Q: What surface does this 69-residue minibinder cover on its target, a response regulatory domain-containing protein from Phenylobacterium?

Target: MRIMVVEDDALIALDIVGLLEDMGHEVIAEAADAPMALNFAERLTPDLALVDVRLAHDSDGGTLARKLYDRFGVRSLFLSGSITEDFRRTMVEINPIGFIDKPLTRRSLSTALASIE

Starting binder: MVPGIVALLQRLRGRIEASDDLDEQKDLFRFAFNSYLAFGKNNNHVDLIPPRIAQRDLRHAYRRKLAAN

In silico complex, binder last:
């Protein structure tokens, strides 16, 4: 699959992209904030976005994911250190791929991505 | 720094490969990552394939250095 990764921490991004490539996916874009992510989605049309809920320049990864879905039909897989019930409930409307608690593992990532047929 | 982002990333990759200092390798990788992101912000209308390939190669080089330690 052609995946966009939205993460502003270089080492976290390294781990995410490495795991995705090891699984045979293509990472076609890396963005650090919502404006970059939206611009890349428009131009490159990724199959999905892997979105860190907590971004340094964007306080709400959920808002980004909603725009990606509403504007481009791009579904999101969320990463978070702690995913709340309220966040899960709010994001149901945009058909999320899933939610992964940090730390990211090959197993958790593979499980979440297997949910896509 | 914006023009020649590919050349910059290739040079930083070489420096990572040559370094035996774990902190230097990490600092070089972070600098390359931030440089690549800054390029993407300022060049949102250009084809990003060559810079993406250069960043991927640099990332692989850094991962190889980590595995060697």
């Amino acid at each position: 699959m052609r995946i966009m990764v939205v993460e502003d921490d270089a080492l976290i991004a390294l781990d995410i992209v490495g795991l995705l490539e090891d699984m045979g996916h293509e990472v076609i874009a890396e963005a650090a904030d919502a404006p970059m992510a939206l611009n890349f989605a428009e131009r490159l049309t990724p199959d999905l976005a892997l979105v860190d809920v907590r971004l340094a320049h964007d306080s709400d990864g959920g808002t980004l994911a909603r725009k990606l879905y509403d504007r481009f039909g791009v579904r999101s897989l969320f990463l978070s250190g702690s995913i709340t019930e309220d966040f899960r409930r709010t994001m149901v409307e945009i058909n999320p791929i899933g939610f992964i608690d940090k730390p990211l593992t090959r197993r958790s990532l593979s499980t979440a991505l297997a949910s896509i047929e | 720094m914006v023009p020649g982002i590919v050349a910059l990333l290739q040079r930083l990759r070489g420096r990572i490969e040559a370094s035996d200092d774990l902190d230097e390798q990490k600092d070089l990788f972070r600098f390359a990552f931030n440089s690549y992101l800054a390029f993407g912000k300022n060049n949102n209308h250009v084809d990003l394939i060559p810079p993406r390939i250069a960043q991927r190669d640099l990332r692989h080089a850094y991962r190889r250095k980590l595995a060697a330690n």

A: Its second and third helices cover a mixed surface, with nonpolar target residues such as Leu11, Leu14 and Phe40 alongside acidic Glu21, Asp22 and Glu30. Every statement about binding rests on a prediction, with structures and outcomes alike computed rather than measured.

Q: Binder Leu48, in helix 3, rests against target Phe40. What does p.Leu48Lys do?

A: It is predicted to impair binding. The variant cannot be placed reliably, so its contacts are unknown, but a charge probably suits that aromatic neighbour poorly.

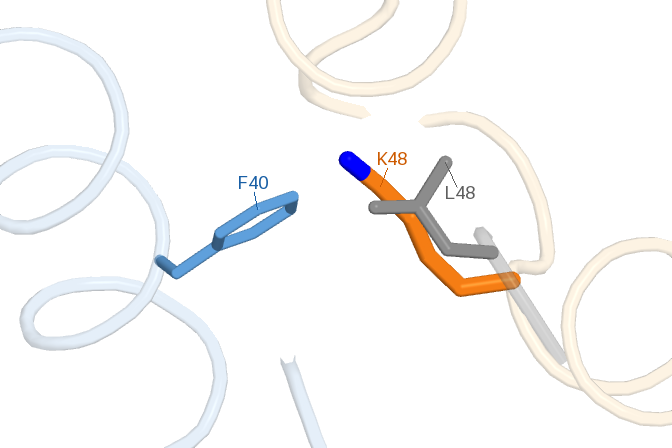
The p.Leu48Lys site with target Phe40, showing the old side chain in gray, the new in orange and the target in blue. Only one of the repeated predictions is pictured each time, with dashes for its possible hydrogen bonds; the text follows the consensus of the predictions, so the two can differ.

Q: And p.Leu66Phe, where helix 3 only grazes target Leu14?

A: This variant is expected to be a weaker binder. No dependable arrangement emerges, so contacts cannot explain why.

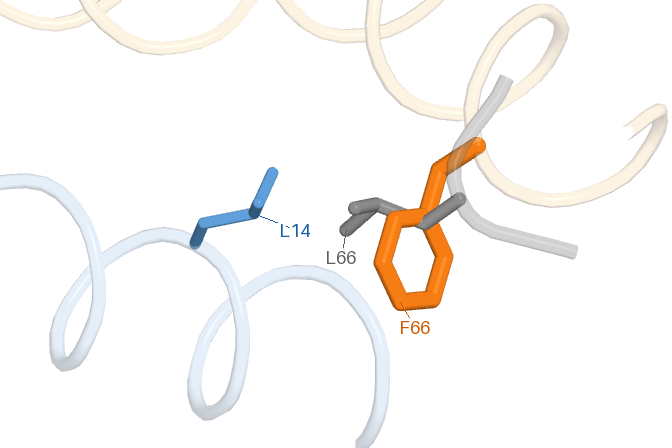
The p.Leu66Phe site beside target Leu14.

Q: In the binder's loop, Asn44 makes a backbone hydrogen bond to target Arg43. What about p.Asn44Glu?

A: Predicted binding is about the same, so the start remains the running best. Glutamate touches target Pro35 and makes a backbone bond to Asn39. Elsewhere, salt bridges to target Asp33 and Glu26 disappear, perhaps offsetting the gains.

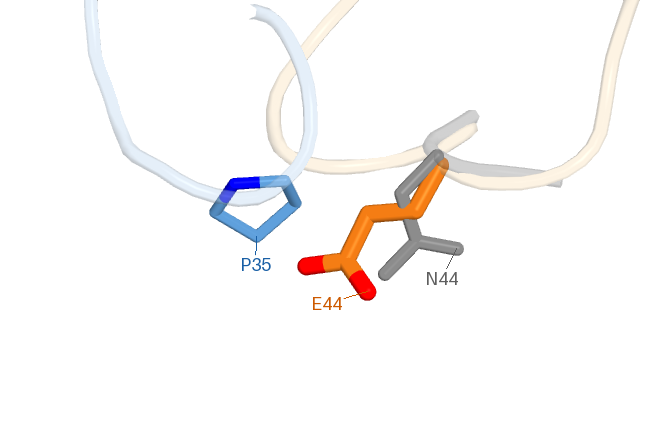
The p.Asn44Glu site near target Pro35, with the old binder laid onto the new pose.

Q: Binder Leu37, in helix 2, contacts target Glu30, Ala31, Ala32 and Met36. How does p.Leu37Val fare?

A: It is expected to be a far stronger binder and becomes the running best. Valine touches only target Ala32, while binder Tyr36 gains contact with target Met36 and a hydrogen bond to the Glu30 backbone. The helix may settle better, although binder Lys41 loses its salt bridge to target Asp33.

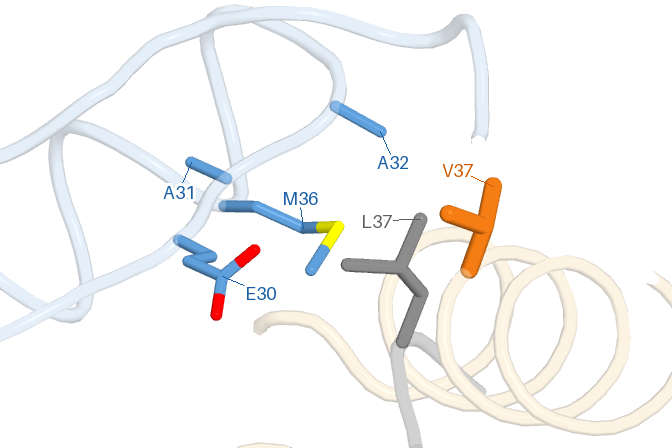
The p.Leu37Val site with target Glu30, Ala31, Ala32 and Met36.

Q: Binder Arg59, in helix 3, lies against target Leu14 and Val17 and forms salt bridges with Glu21 and Glu30. What follows from p.Arg59Val?

A: Weaker binding than the running best is predicted. Valine only brushes target Leu14, Val17 and Glu30, and presumably lacks the reach and charge this acidic spot favors.

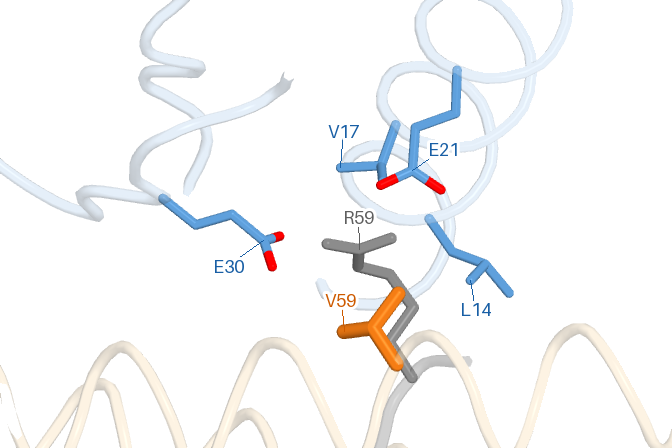
The p.Arg59Val site with target Leu14, Val17, Glu21 and Glu30.

Q: One turn along, binder Arg63 touches target Leu14 and Gly18 and pairs with Asp22. What about p.Arg63Leu?

A: The substitution is predicted to impair binding. Leucine keeps only the contact with target Leu14, suggesting that nonpolar packing cannot replace the salt bridge.

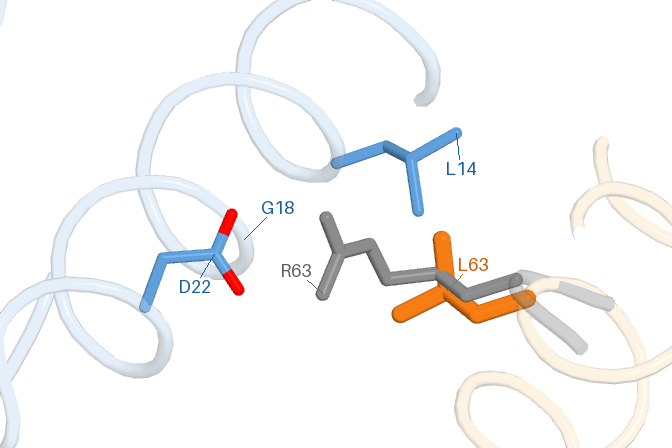
The p.Arg63Leu site with target Leu14, Gly18 and Asp22.

Q: Binder Arg30, in helix 2, skims target Ala10 and Leu11, while binder Asn44 now touches target Pro35 and makes a backbone bond to Asn39. What if p.Arg30Ile and p.Asn44Pro come together?

A: The pair is predicted to improve binding, and both carry forward. Isoleucine sits against target Leu11, and proline keeps asparagine's contacts. Better nonpolar packing or a stiffer loop could be responsible, but neither substitution is tested alone.

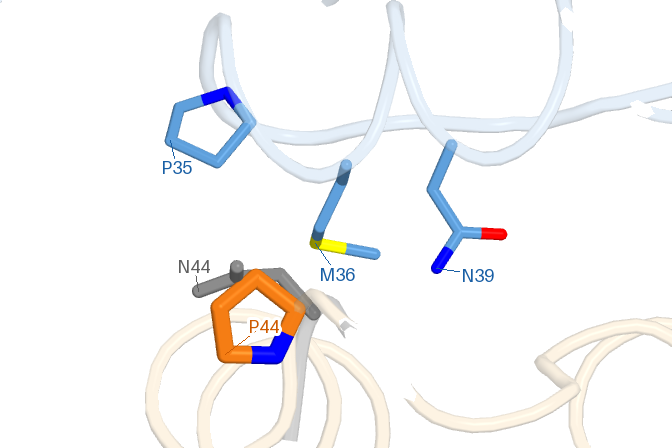
The p.Asn44Pro site with target Pro35, Met36 and Asn39.

Q: Binder Val37 touches just target Ala32. What does p.Val37Met change?

A: Expected binding hardly shifts, and valine stays. Methionine reaches target Glu30, Ala31, Ala32 and Met36, as leucine does. Small size alone therefore seems not to explain valine's advantage over leucine, whose particular shape may fit awkwardly.

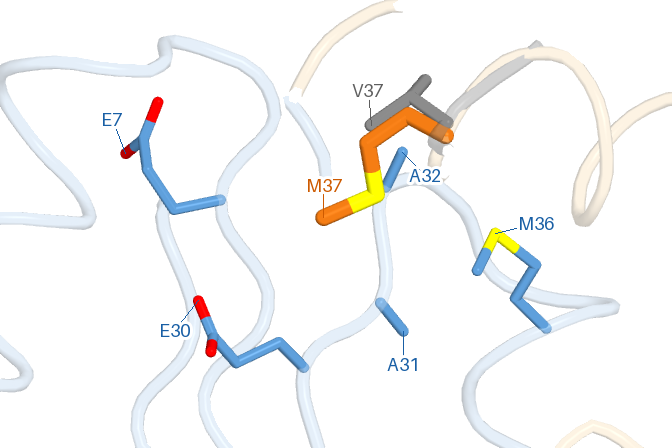
The p.Val37Met site with target Glu30, Ala31, Ala32 and Met36.

Q: Binder Phe33, in helix 2, lies over target Asp8, Asp9, Ala10 and Ala13. And p.Phe33Tyr?

A: The prediction is essentially unchanged, so phenylalanine remains. Tyrosine keeps most of that packing and hydrogen-bonds to the backbone of target Glu7. The shared ring probably matters more than the hydroxyl.

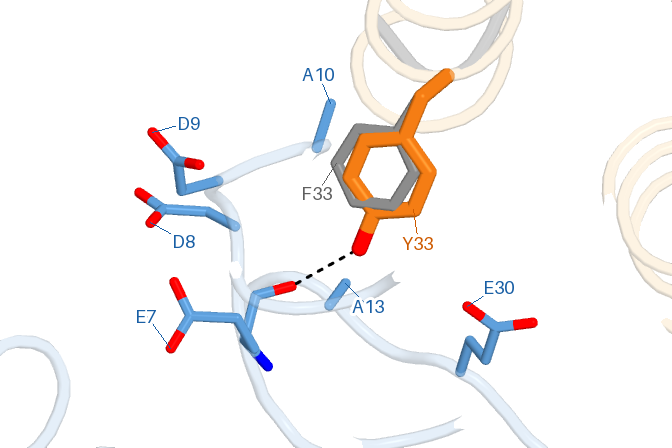
The p.Phe33Tyr site with target Glu7, Asp9, Ala10 and Ala13.

Q: Binder Ile30 meets target Leu11, and binder Pro44 meets target Pro35 and Asn39. How about p.Ile30Met with p.Pro44Thr?

A: This variant is expected to be a weaker binder. Methionine touches target Ala10 and Leu11, while threonine keeps the backbone bond to Asn39 but loses Pro35. Binder Lys41 also leaves target Ala32. Added flexibility at either position might be the cost, though their effects cannot be separated.

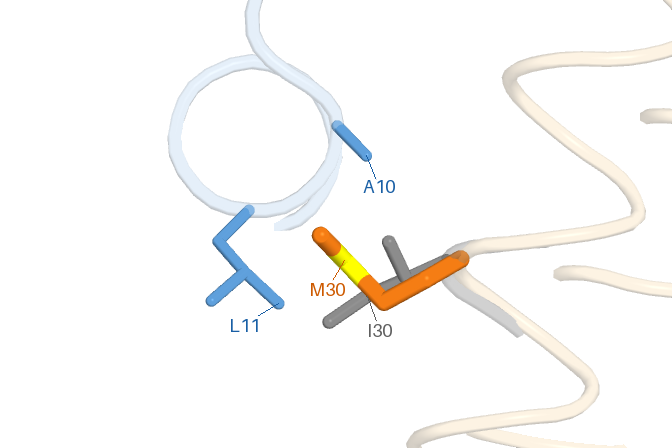
The p.Ile30Met site with target Ala10 and Leu11.

Q: Binder Arg52, in helix 3, contacts target Ile28, Ala29 and Phe40 and hydrogen-bonds to the Ile28 backbone. What does p.Arg52Phe do?

A: It is predicted to improve binding and joins the running best. The ring gives up the hydrogen bond but covers the same target residues plus Glu30, and binder Ile49 gains contact with target Phe40. This largely nonpolar patch plausibly prefers an aromatic ring to a charge.

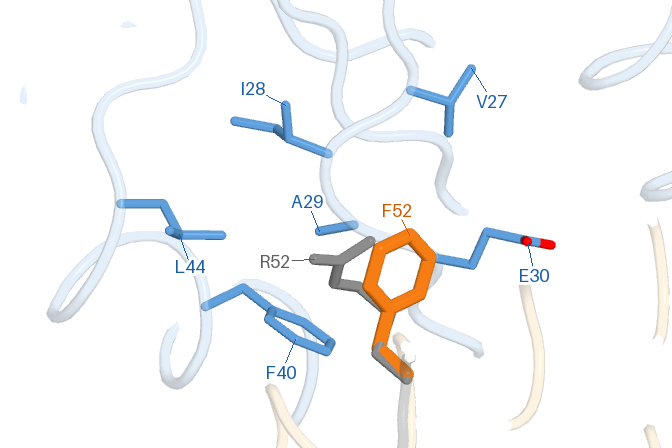
The p.Arg52Phe site with target Ile28, Ala29, Glu30 and Phe40.

Q: Binder Phe33 covers target Asp8, Asp9, Ala10 and Ala13, and Asp47 in the binder's loop forms a salt bridge with target Arg43. What about p.Phe33Val with p.Asp47Trp?

A: A far weaker binder is expected. Valine reaches only target Ala10, and tryptophan scarcely meets Arg43. Lost ring packing, lost charge pairing or both could account for it.

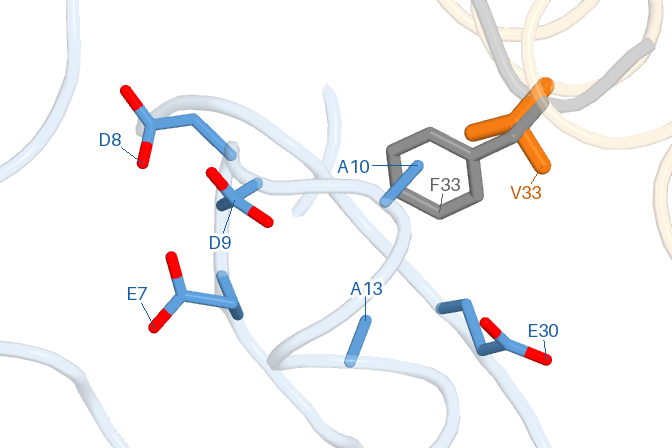
The p.Phe33Val site with target Asp8, Asp9, Ala10 and Ala13.

Q: Binder Ile49, in helix 3, nestles against target Phe40, Arg43 and Leu44. How does p.Ile49Glu compare?

A: Predicted binding is level with the running best, which stays. Glutamate just grazes target Phe40, and binder Asp47 loses its salt bridge. A new backbone bond from binder His45 to target Arg43 may compensate.

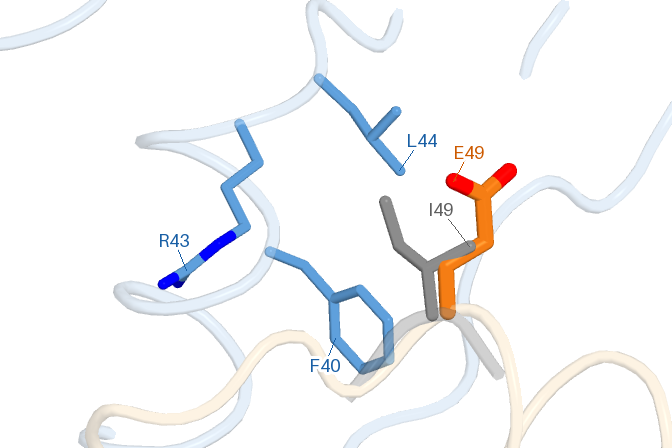
The p.Ile49Glu site with target Phe40, Arg43 and Leu44.

Q: And p.Ile49Val, starting from those same isoleucine contacts?

A: No clear change in binding is predicted, so isoleucine is kept. Valine still meets target Phe40 and Leu44, suggesting that the contact with Arg43 is dispensable here.

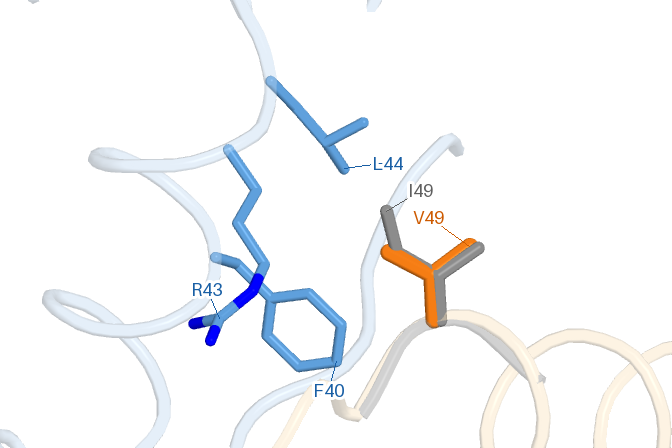
The p.Ile49Val site with target Phe40, Arg43 and Leu44.

Q: Binder Arg59 still touches target Leu14 and Val17 and pairs with Glu21 and Glu30. What does p.Arg59Trp do?

A: It is predicted to impair binding. Tryptophan lies against target Val17 and Glu30 without salt bridges. Since both small and large uncharged replacements fall short, the positive charge probably matters.

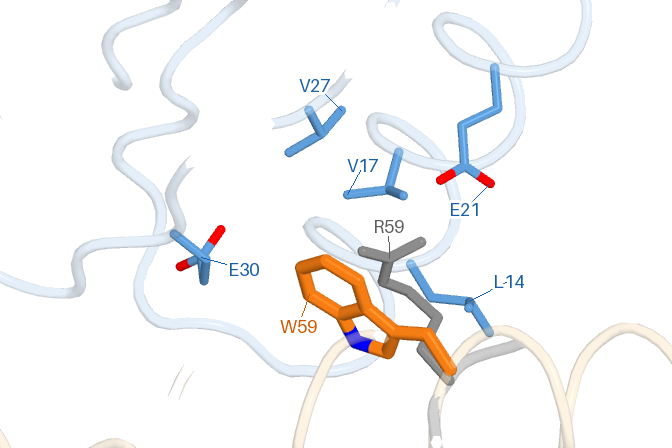
The p.Arg59Trp site with target Leu14, Val17, Glu21 and Glu30.

Q: What about p.Ile49Leu, where isoleucine contacts target Phe40, Arg43 and Leu44?

A: Binding is expected to be similar, and the substitution is not kept. Leucine only brushes target Ile28 and Phe40, with the same shifts elsewhere as glutamate. The position appears tolerant.

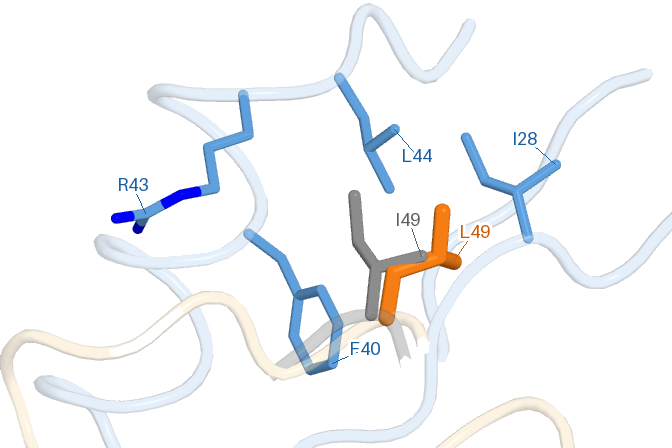
The p.Ile49Leu site with target Ile28, Phe40, Arg43 and Leu44.

Q: Which variant ranks highest overall?

A: The one carrying p.Arg30Ile, p.Leu37Val, p.Asn44Pro and p.Arg52Phe. It is expected to be a far stronger binder than the start, and its interface is modelled with confidence.

Its sequence: MVPGIVALLQRLRGRIEASDDLDEQKDLFIFAFNSYVAFGKNNPHVDLIPPFIAQRDLRHAYRRKLAAN

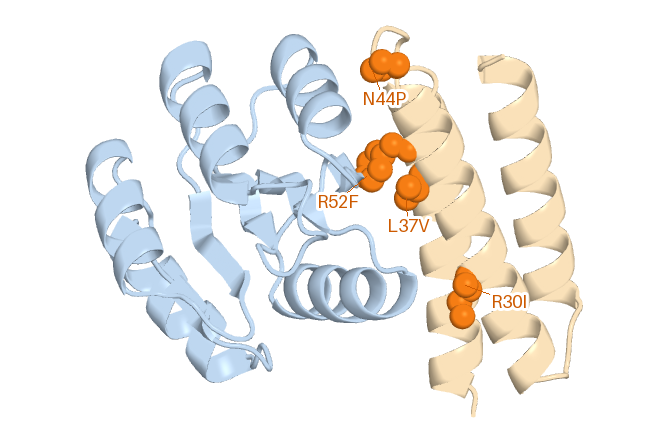
The whole final complex, with the target pale blue, the binder pale orange and side chains that differ from the start as orange spheres.

Q: What does this target want from a binder?

A: The predictions favor aromatic rings at binder position 33, over target Ala10 and Ala13, and at 52, against target Ile28 and Phe40. They also favor leucine at 48, beside target Phe40, and arginines at 59 and 63, facing target Glu21, Glu30 and Asp22. Valine or methionine suits binder position 37, while 49 accepts varied side chains. Binder Ile30 and Pro44 are supported only as a pair, and the case for keeping Asp47 also rests on a double substitution.

On the binder, the predictions argue against leucine at 37, lysine at 48, phenylalanine at 66 and uncharged replacements for Arg59 or Arg63.